# Fitting a minibinder to a methionine-rich surface of a CopC domain

The site on this CopC domain-containing protein posed a mixed chemical problem. Built mostly from loops, it presented flexible, nonpolar methionines, exposed backbone groups able to form hydrogen bonds, and several positively charged side chains. A binder had to accommodate all three at once.

Target sequence: MRRLILSSAAAMLIAAPAFAHPDLVSSTPAADATVAPTNRVEITFSDKLTAQSVGATLEMVDMPGMRMAAPMKMKAATSVSTDGMTLIATTSKPLPKGTYKLTYHVASADTHGVDGDLAFTVQ

Starting 69-residue minibinder: EIVIITFRPEEGIPDTIDDPELSRNKDDLLDFLFLSAGDDADKVTYTLKIERTKKGTTYELAKEPSPNQ

Computed backbone of the complex, before any changes:
């Protein structure tokens, strides 16, 4: 019976690892903030991340004086800090003036992934 | 009227485009294009479409696909 297997899994899922998912603690830039040009976006989470299970896509969604036909992806390197708590996205040049959205996926070793986004403006 | 400009980020935006809004944002646009292209800045081509209508001028930016992809 699948319920017997689920009962065993549920017992493990009631354990602390089943409830340990990464929540956003802070970010730089802060959500909806307006900042000076920067080449680095950091998001700190409440739990250690699995470096192989993180990803981020940085898009410019609006640029002064120009209509974007669609949000355009930018090349950004993604990494996890040495303490495992921070997702880092870096660009080769400071971000130009515009409105940005970082869409991310993060996971810890034993949990489902968490998706989110962070919006900010550079001026 | 429609003006279509095709260029690589290395080449910059042609100075023959006399458009005040584009001129004001030119450096930021080029920085963005280099960030979008990354290490392929000498290979990726972008198209800037400038469309002037009775309602105003619009600017659309698109990344050109590879010829074989």
């Amino acid at each position: 019976m699948r319920r017997l297997i689920l009962s065993s899994a549920a017992a493990m899922l009631i354990a602390a690892p089943a409830f340990a998912h990464p929540d956003l603690v802070s970010s730089t830039p802060a959500a909806d903030a307006t900042v000076a040009p920067t080449n680095r976006v950091e998001i700190t989470f409440s739990d250690k991340l699995t470096a192989q299970s993180v990803g981020a896509t940085l898009e410019m969604v609006d640029m002064p004086g120009m209509r974007m036909a669609a949000p355009m992806k930018m090349k950004a390197a993604t990494s996890v800090s040495t303490d495992g708590m921070t997702l880092i996205a870096t660009t080769s040049k400071p971000l130009p003036k515009g409105t940005y959205k970082l869409t991310y996926h993060v996971a810890s070793a034993d949990t489902h992934g968490v998706d989110g986004d962070l919006a900010f403006t550079v001026q | 009227e429609i003006v279509i400009i095709t260029f690589r980020p290395e080449e910059g935006i042609p100075d023959t485009i006399d458009d005040p809004e584009l001129s004001r944002n030119k450096d930021d646009l080029l920085d963005f294009l280099f960030l979008s292209a990354g290490d392929d800045a000498d290979k990726v081509t972008y198209t800037l479409k400038i469309e002037r209508t009775k309602k105003g001028t619009t600017y659309e930016l698109a990344k050109e696909p590879s010829p074989n992809q």

The starting design met the site mainly through its first helix and third strand. At each step, a script applied edits to the incumbent, the best design so far, and the product was compared with it. All structures and binding outcomes described here were computed, and none was measured in an assay.

## The binder's approach to target M72 and its neighbours

The first step, Y46F/E64Y, improved predicted affinity, and both edits were kept. On the binder's second strand, residue 46 lost its hydroxyl but still only grazed target M72, while loop residue 64 had no stable contact in either form. Elsewhere, binder D39 gained a salt bridge with target K75. The contacts of the edited residues did not explain the gain.

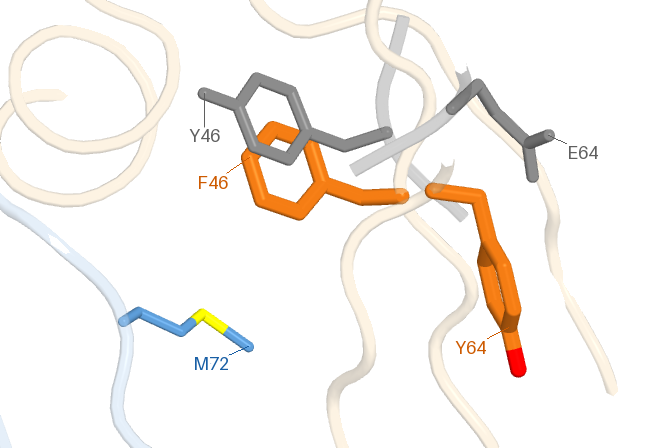
Y46F/E64Y is shown with target M72, with old side chains in gray, new ones in orange and target residues in blue. Throughout, dashed lines are the polar contacts of just the one model drawn; the description keeps to bonds found in a majority of the models.

F32A/T45V appeared in the model to improve binding, and became the incumbent. Binder F32, on the helix, had touched target M60, M63, M68, M72, M74 and P96, of which alanine retained only M60. The binder shifted, and its N25 gained a hydrogen bond to the backbone of target P64. Removing the ring may have let the helix settle more comfortably, although T45V, in a loop away from the target, could also have contributed.

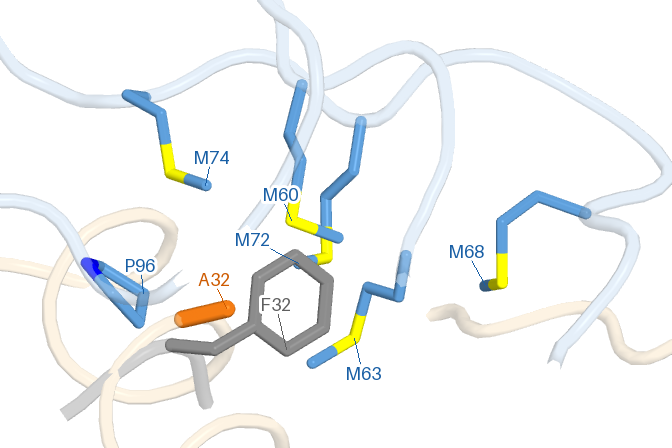
F32A is shown with target M60, M63, M68, M72, M74 and P96.

## The helix along the edges of the site

Bearing F34E/Y64P, the binder was predicted to bind less strongly, and the incumbent stood. On the helix, E34 formed a salt bridge with target K93 where phenylalanine had made no lasting contact, but binder D40 lost its bridge to target K75. Binder residue 64 remained unengaged. Trading one exposed ion pair for another may have offered little, and proline may have constrained the loop unfavorably.

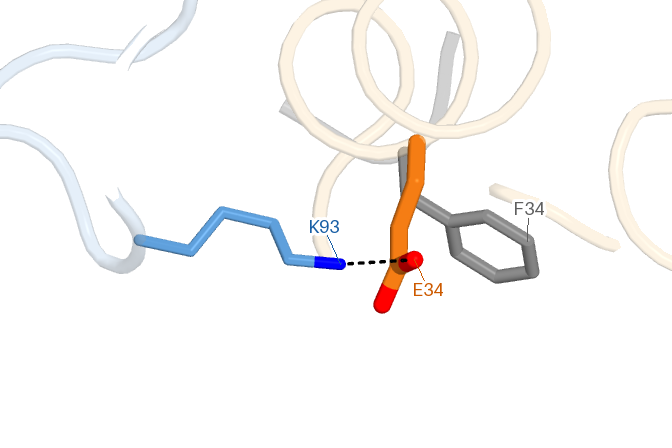
F34E is shown with target K93.

The D28E/E60V pair reduced computed affinity and was discarded. Helix residue 28 still lay against target P96 and K97 but lost its salt bridge to the lysine, suggesting that the extra methylene misplaced the carboxylate. On the third strand, binder V60 made fuller contact with target A69 than glutamate had.

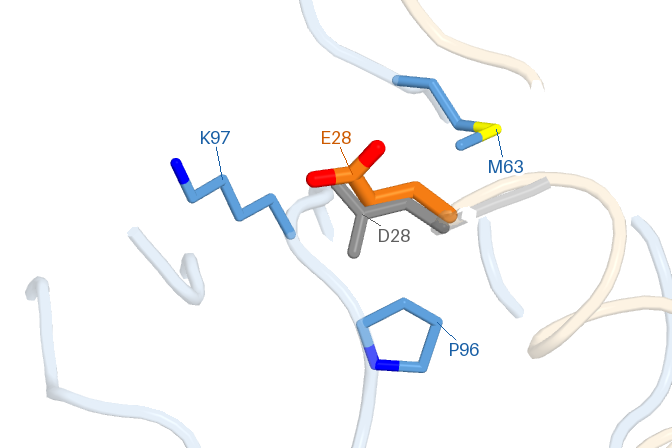
D28E is shown with target M63, P96 and K97.

For the binder carrying E21V/L33A, modelled association was favored over the incumbent, and both helix edits were adopted. Valine preserved the contact with target G65, plausibly suiting that uncharged stretch of loop better than a carboxylate. Alanine largely withdrew residue 33 from target M72, against which binder F46 now rested. The smaller side chain may have made room for this repacking.

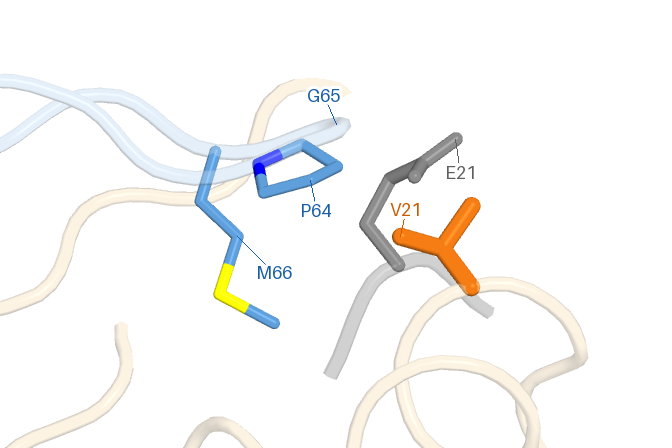
E21V is shown with target P64, G65 and M66.

## The binder's tail and helix around target A69 to K75

The step to A62S/K63G improved predicted affinity and supplied a new incumbent. Binder residue 62, on the third strand, still only brushed target A69, and loop residue 63 gave up its contact with target M72. The notable change lay next door, where binder Y64 gained hydrogen bonds to the backbone of target A69 and A70. Glycine's conformational freedom may have let the C-terminal tail turn toward the target, though its effect was not separated from that of serine.

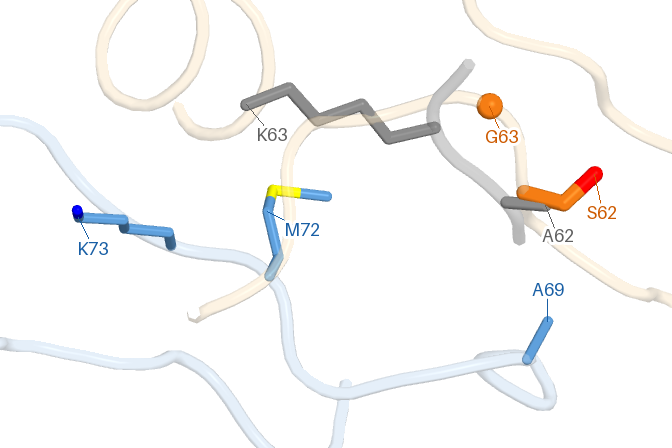
A62S/K63G is shown with target A69, M72 and K73.

S36D/Y64E appeared to impair modelled binding severely and was rejected. On the helix, binder S36 had hydrogen-bonded to the backbone of target K73. Aspartate, which lacks a hydroxyl donor, lost that bond, although its own backbone bonded to target K75. In the tail, glutamate lost both the tyrosine's hydrogen bonds and its packing against target A70, P71 and M72. Either edit could have been costly.

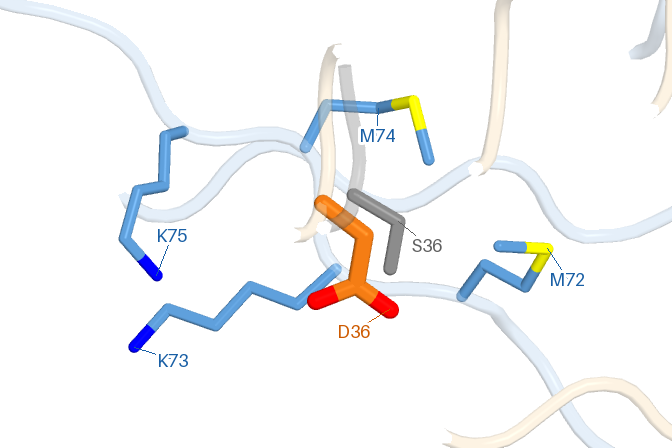
S36D is shown with target M72, K73, M74 and K75.

With L35A/Y64M, the binder was expected to bind far less strongly, so neither edit was retained. Binder L35 had nestled among target M74, K93 and L95 while making a main-chain hydrogen bond with K75. Alanine touched only target P96, and the binder moved on the site. Methionine preserved none of the contacts of binder Y64. The design had probably lost two anchors together.

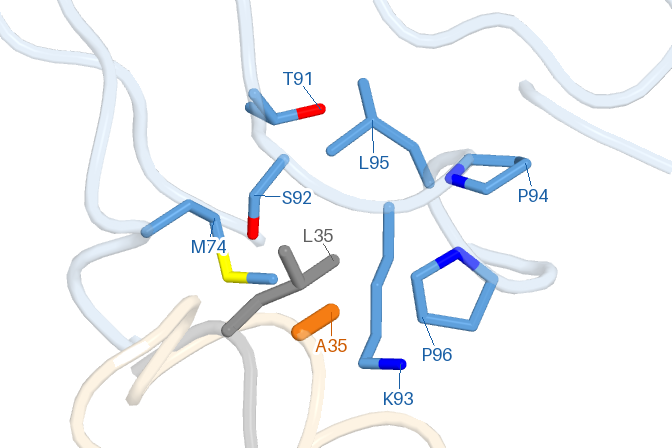
L35A is shown with target M74 and the segment from T91 to P96.

The Y64E/S66P pair sharply reduced predicted affinity and was dropped. Glutamate again made none of the tyrosine's contacts, and proline removed the hydrogen bond from binder S66 to the backbone of target P71. Because both edits lay in the tail, this step suggested that the segment mattered even when the helix sequence was untouched.

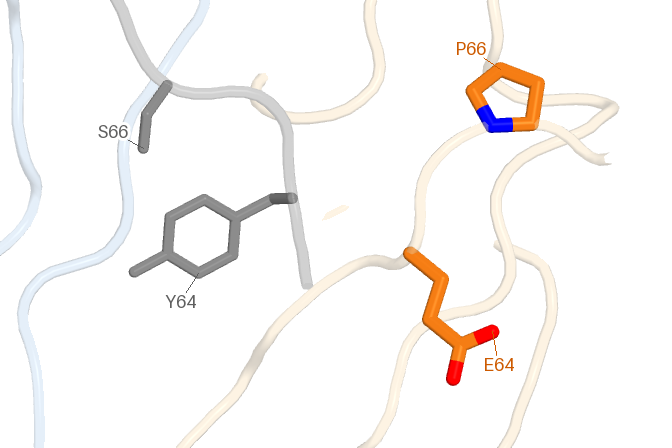
Y64E/S66P is shown with the old binder laid onto the new pose and no target residue close enough to be drawn.

## The helix and third strand around the methionine cluster

For the binder carrying L29A/A32L, computed association was strongly disfavored, and the incumbent remained. Shortening helix residue 29 preserved its contact with target M63 but forfeited M66. Leucine at binder position 32 added target M63 and M74 to the M60 and M72 that alanine then touched, while binder Y64 lost its bond to target A69. Moving bulk along the helix apparently disturbed the fit beyond the edited positions.

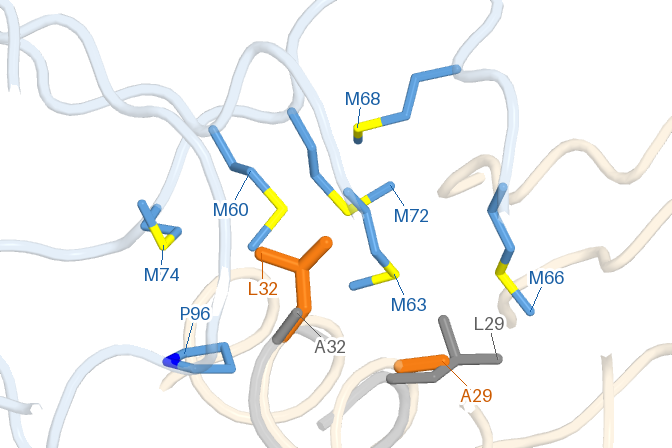
L29A/A32L is shown with target M60, M63, M66, M68, M72, M74 and P96.

The step to L35N/L61F greatly weakened predicted affinity and was not carried forward. Asparagine gained hydrogen bonds to target S92 and the backbone of K93 and P94, but surrendered leucine's packing with M74 and L95. On the strand, binder F61 reached target M72 and lost the main-chain bond to A69. Polar groups must shed water to pair, so the new bonds may have been poor compensation.

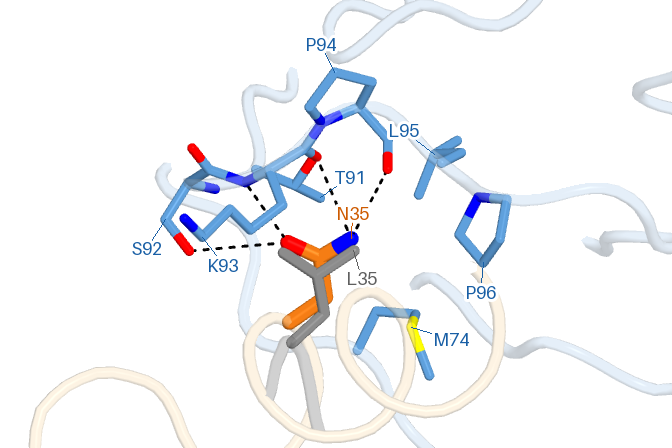
L35N is shown with target M74 and residues T91 to P96.

L22F/E60L appeared to have essentially no effect on computed binding, leaving the incumbent in place. Helix residue 22 lost a marginal contact with target M66. Strand residue 60 exchanged a salt bridge with target R67 for nonpolar contact with R67 and A69, perhaps an even trade.

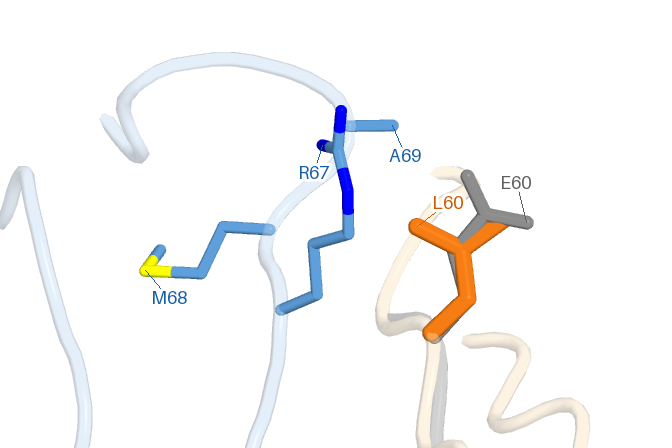
E60L is shown with target R67, M68 and A69.

Bearing D28P/L29A, the binder was predicted to bind less strongly, and the pair was set aside. Proline stayed against target K97 but lost P96, while alanine still reached target M63 and M66. Proline lacks the amide hydrogen used in helical bonding and alanine offers less nonpolar surface than leucine, so both were plausible liabilities.

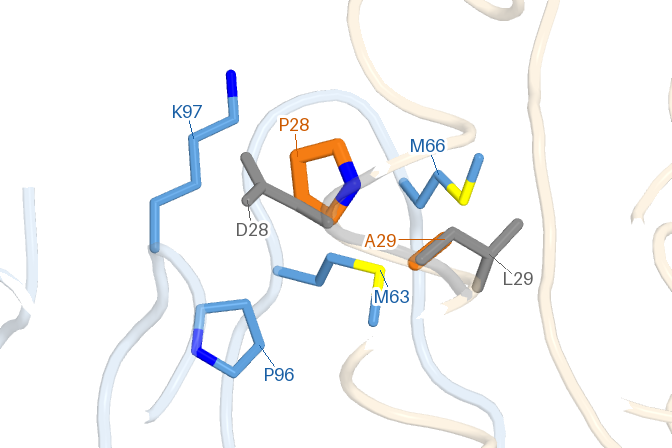
D28P/L29A is shown with target M63, M66, P96 and K97.

The A32F/Y64P pair greatly reduced modelled affinity and was rejected. The restored phenylalanine added contacts with target M63 and M74, but binder S36 came away from target M72, and proline made none of the tyrosine's interactions. Since other replacements of the engaged Y64 had accompanied similarly large losses, the phenylalanine's share was uncertain.

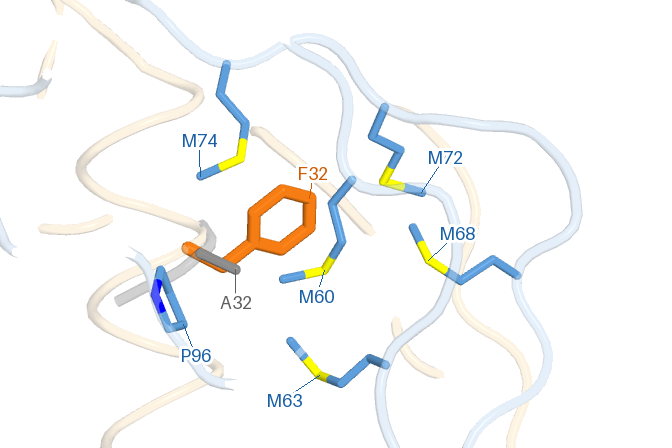
A32F is shown with target M60, M63, M68, M72, M74 and P96.

With A32Y/Y64W, predicted association was heavily disfavored relative to the incumbent, which was retained. Binder Y32 touched target M60, M63, M74 and P96 and bonded to the backbone of K97, but left M72. Tryptophan found no stable contact in place of binder Y64. Aromatic character alone thus seemed insufficient in the tail, where tyrosine's size and hydroxyl may both have mattered.

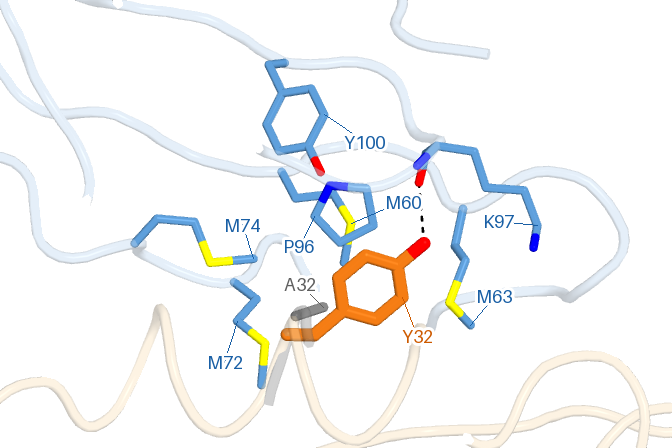
A32Y is shown with target M60, M63, M72, M74, P96, K97 and Y100.

The step to N25S/L29I, both on the helix, markedly weakened computed affinity and was discarded. Binder residue 25 had only glancing contacts before and after. Isoleucine kept target M66 but lost M63, and binder Y64 again lost its bond to target A69. Because leucine and isoleucine are isomers, the change in packing pointed to side-chain shape, although a cost from N25S could not be excluded.

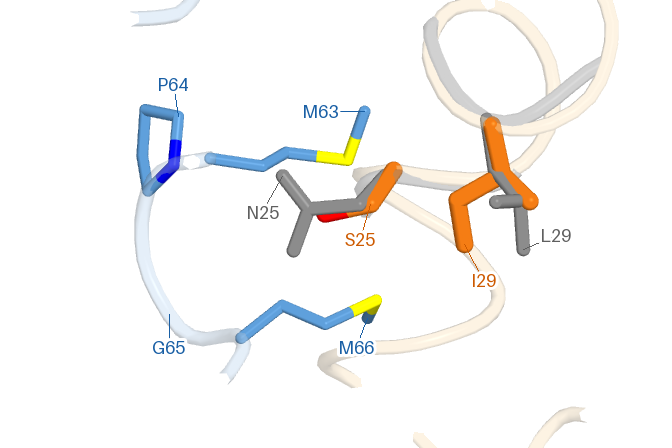
N25S/L29I is shown with target M63, P64, G65 and M66.

## The helix near target P96 and the binder's outer loops

D28E/D31N appeared to impair predicted binding severely, and neither edit was kept. Binder E28 added contact with target M63 and a hydrogen bond to the backbone of K97. Neutral N31 remained against target P96 but lost aspartate's packing and salt bridge with K93. That lost charge pairing was a plausible cause, though D28E had also featured in an earlier unfavorable step.

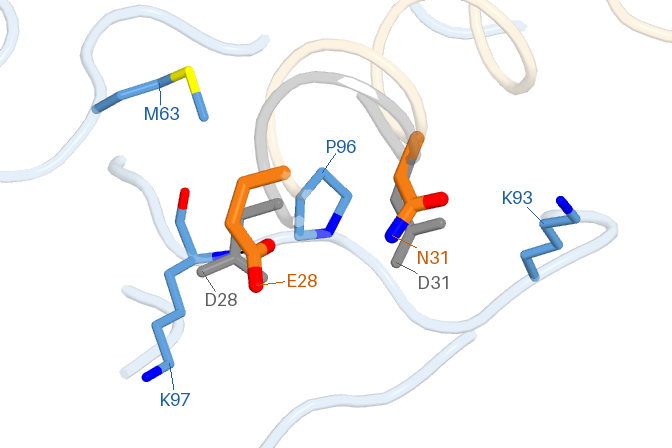
D28E/D31N is shown with target M63, K93, P96 and K97.

Bearing A32L/P67R, the binder was modelled as binding far less strongly, and the incumbent held. Leucine added target M74 to its contacts, while binder D28 lost its packing with target K97 and binder S36 with target M72. In the tail, arginine lost proline's contact with target E59 and formed no salt bridge in its place. The result again fitted crowding at binder position 32, without isolating it.

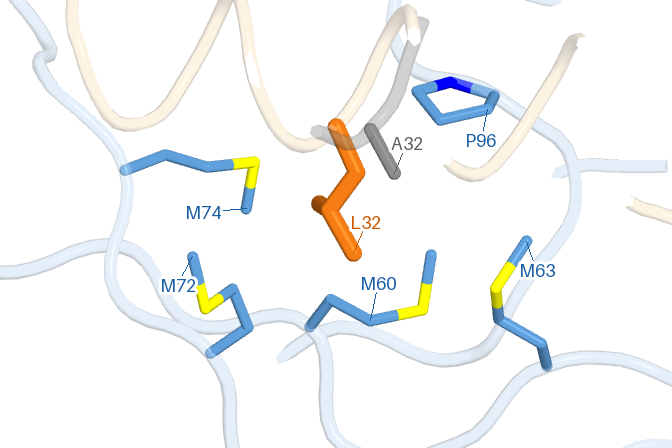
A32L is shown with target M60, M63, M72, M74 and P96.

The E11D/T16D pair enhanced predicted affinity and was adopted. Neither loop position made a persistent contact with the target before or after, so the contacts offered no explanation. Added negative charge might have complemented the lysine-rich site at a distance, or the edits might have altered the binder's own loop.

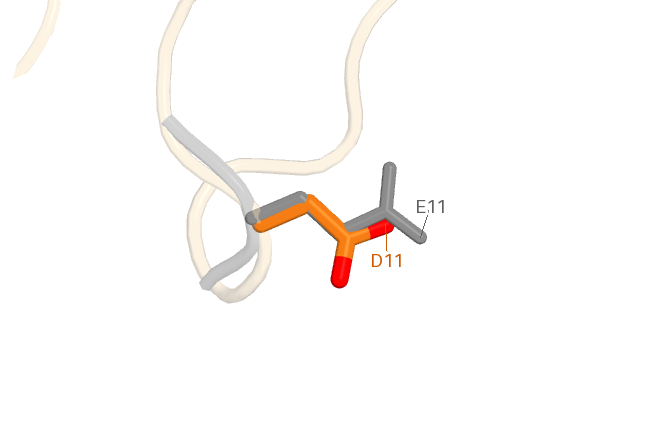
E11D is shown with no target residue close enough to be drawn.

## What the site asked of a binder

The best design overall combined E11D/T16D/E21V/F32A/L33A/T45V/Y46F/A62S/K63G/E64Y. It was predicted to bind far better than the starting design, and its interface was modelled with confidence.

Final sequence: EIVIITFRPEDGIPDDIDDPVLSRNKDDLLDAAFLSAGDDADKVVFTLKIERTKKGTTYELSGYPSPNQ

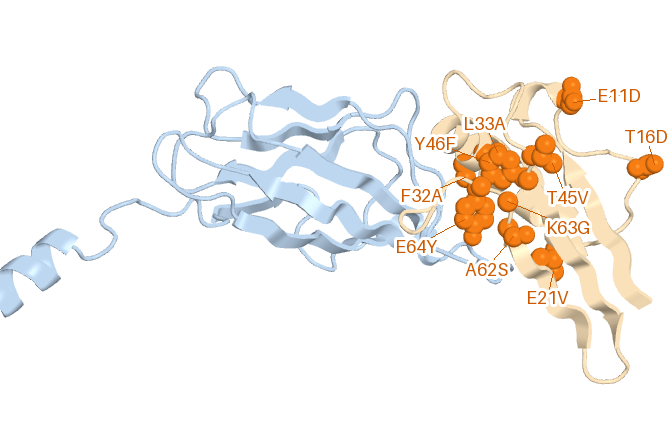
The whole final complex is shown with the target in pale blue, the binder in pale orange and the side chains that differ from the start as orange spheres.

Because edits always came in pairs, the preferences of single positions remained inferences. On the binder's helix, the predictions favored leucine at 29 against target M63 and M66, leucine at 35 against target M74, K93 and L95, and a small alanine at 32 over target M60. Around that nonpolar core, they favored aspartates at 28 and 31 beside target K97 and K93, serine at 36 for the backbone of target K73, and valine at 21 against target G65.

Beyond the helix, the nonpolar binder residues F46 and L48 covered target M72 and M66, while binder Y59 and L61 paired their main chains with the target loop at R67 and A69. In the tail, the favored arrangement was a flexible G63, a tyrosine at 64 engaging target A69 to M72, and a proline at 67 against target E59 and P71.

The predictions argued against enlarging binder residue 32, shortening or reshaping the leucines at 29 and 35, altering the aspartates at 28 and 31, and replacing Y64. Extra local contacts repeatedly accompanied weaker predicted binding, and the favored design was one in which helix, strand and tail could all meet the target together.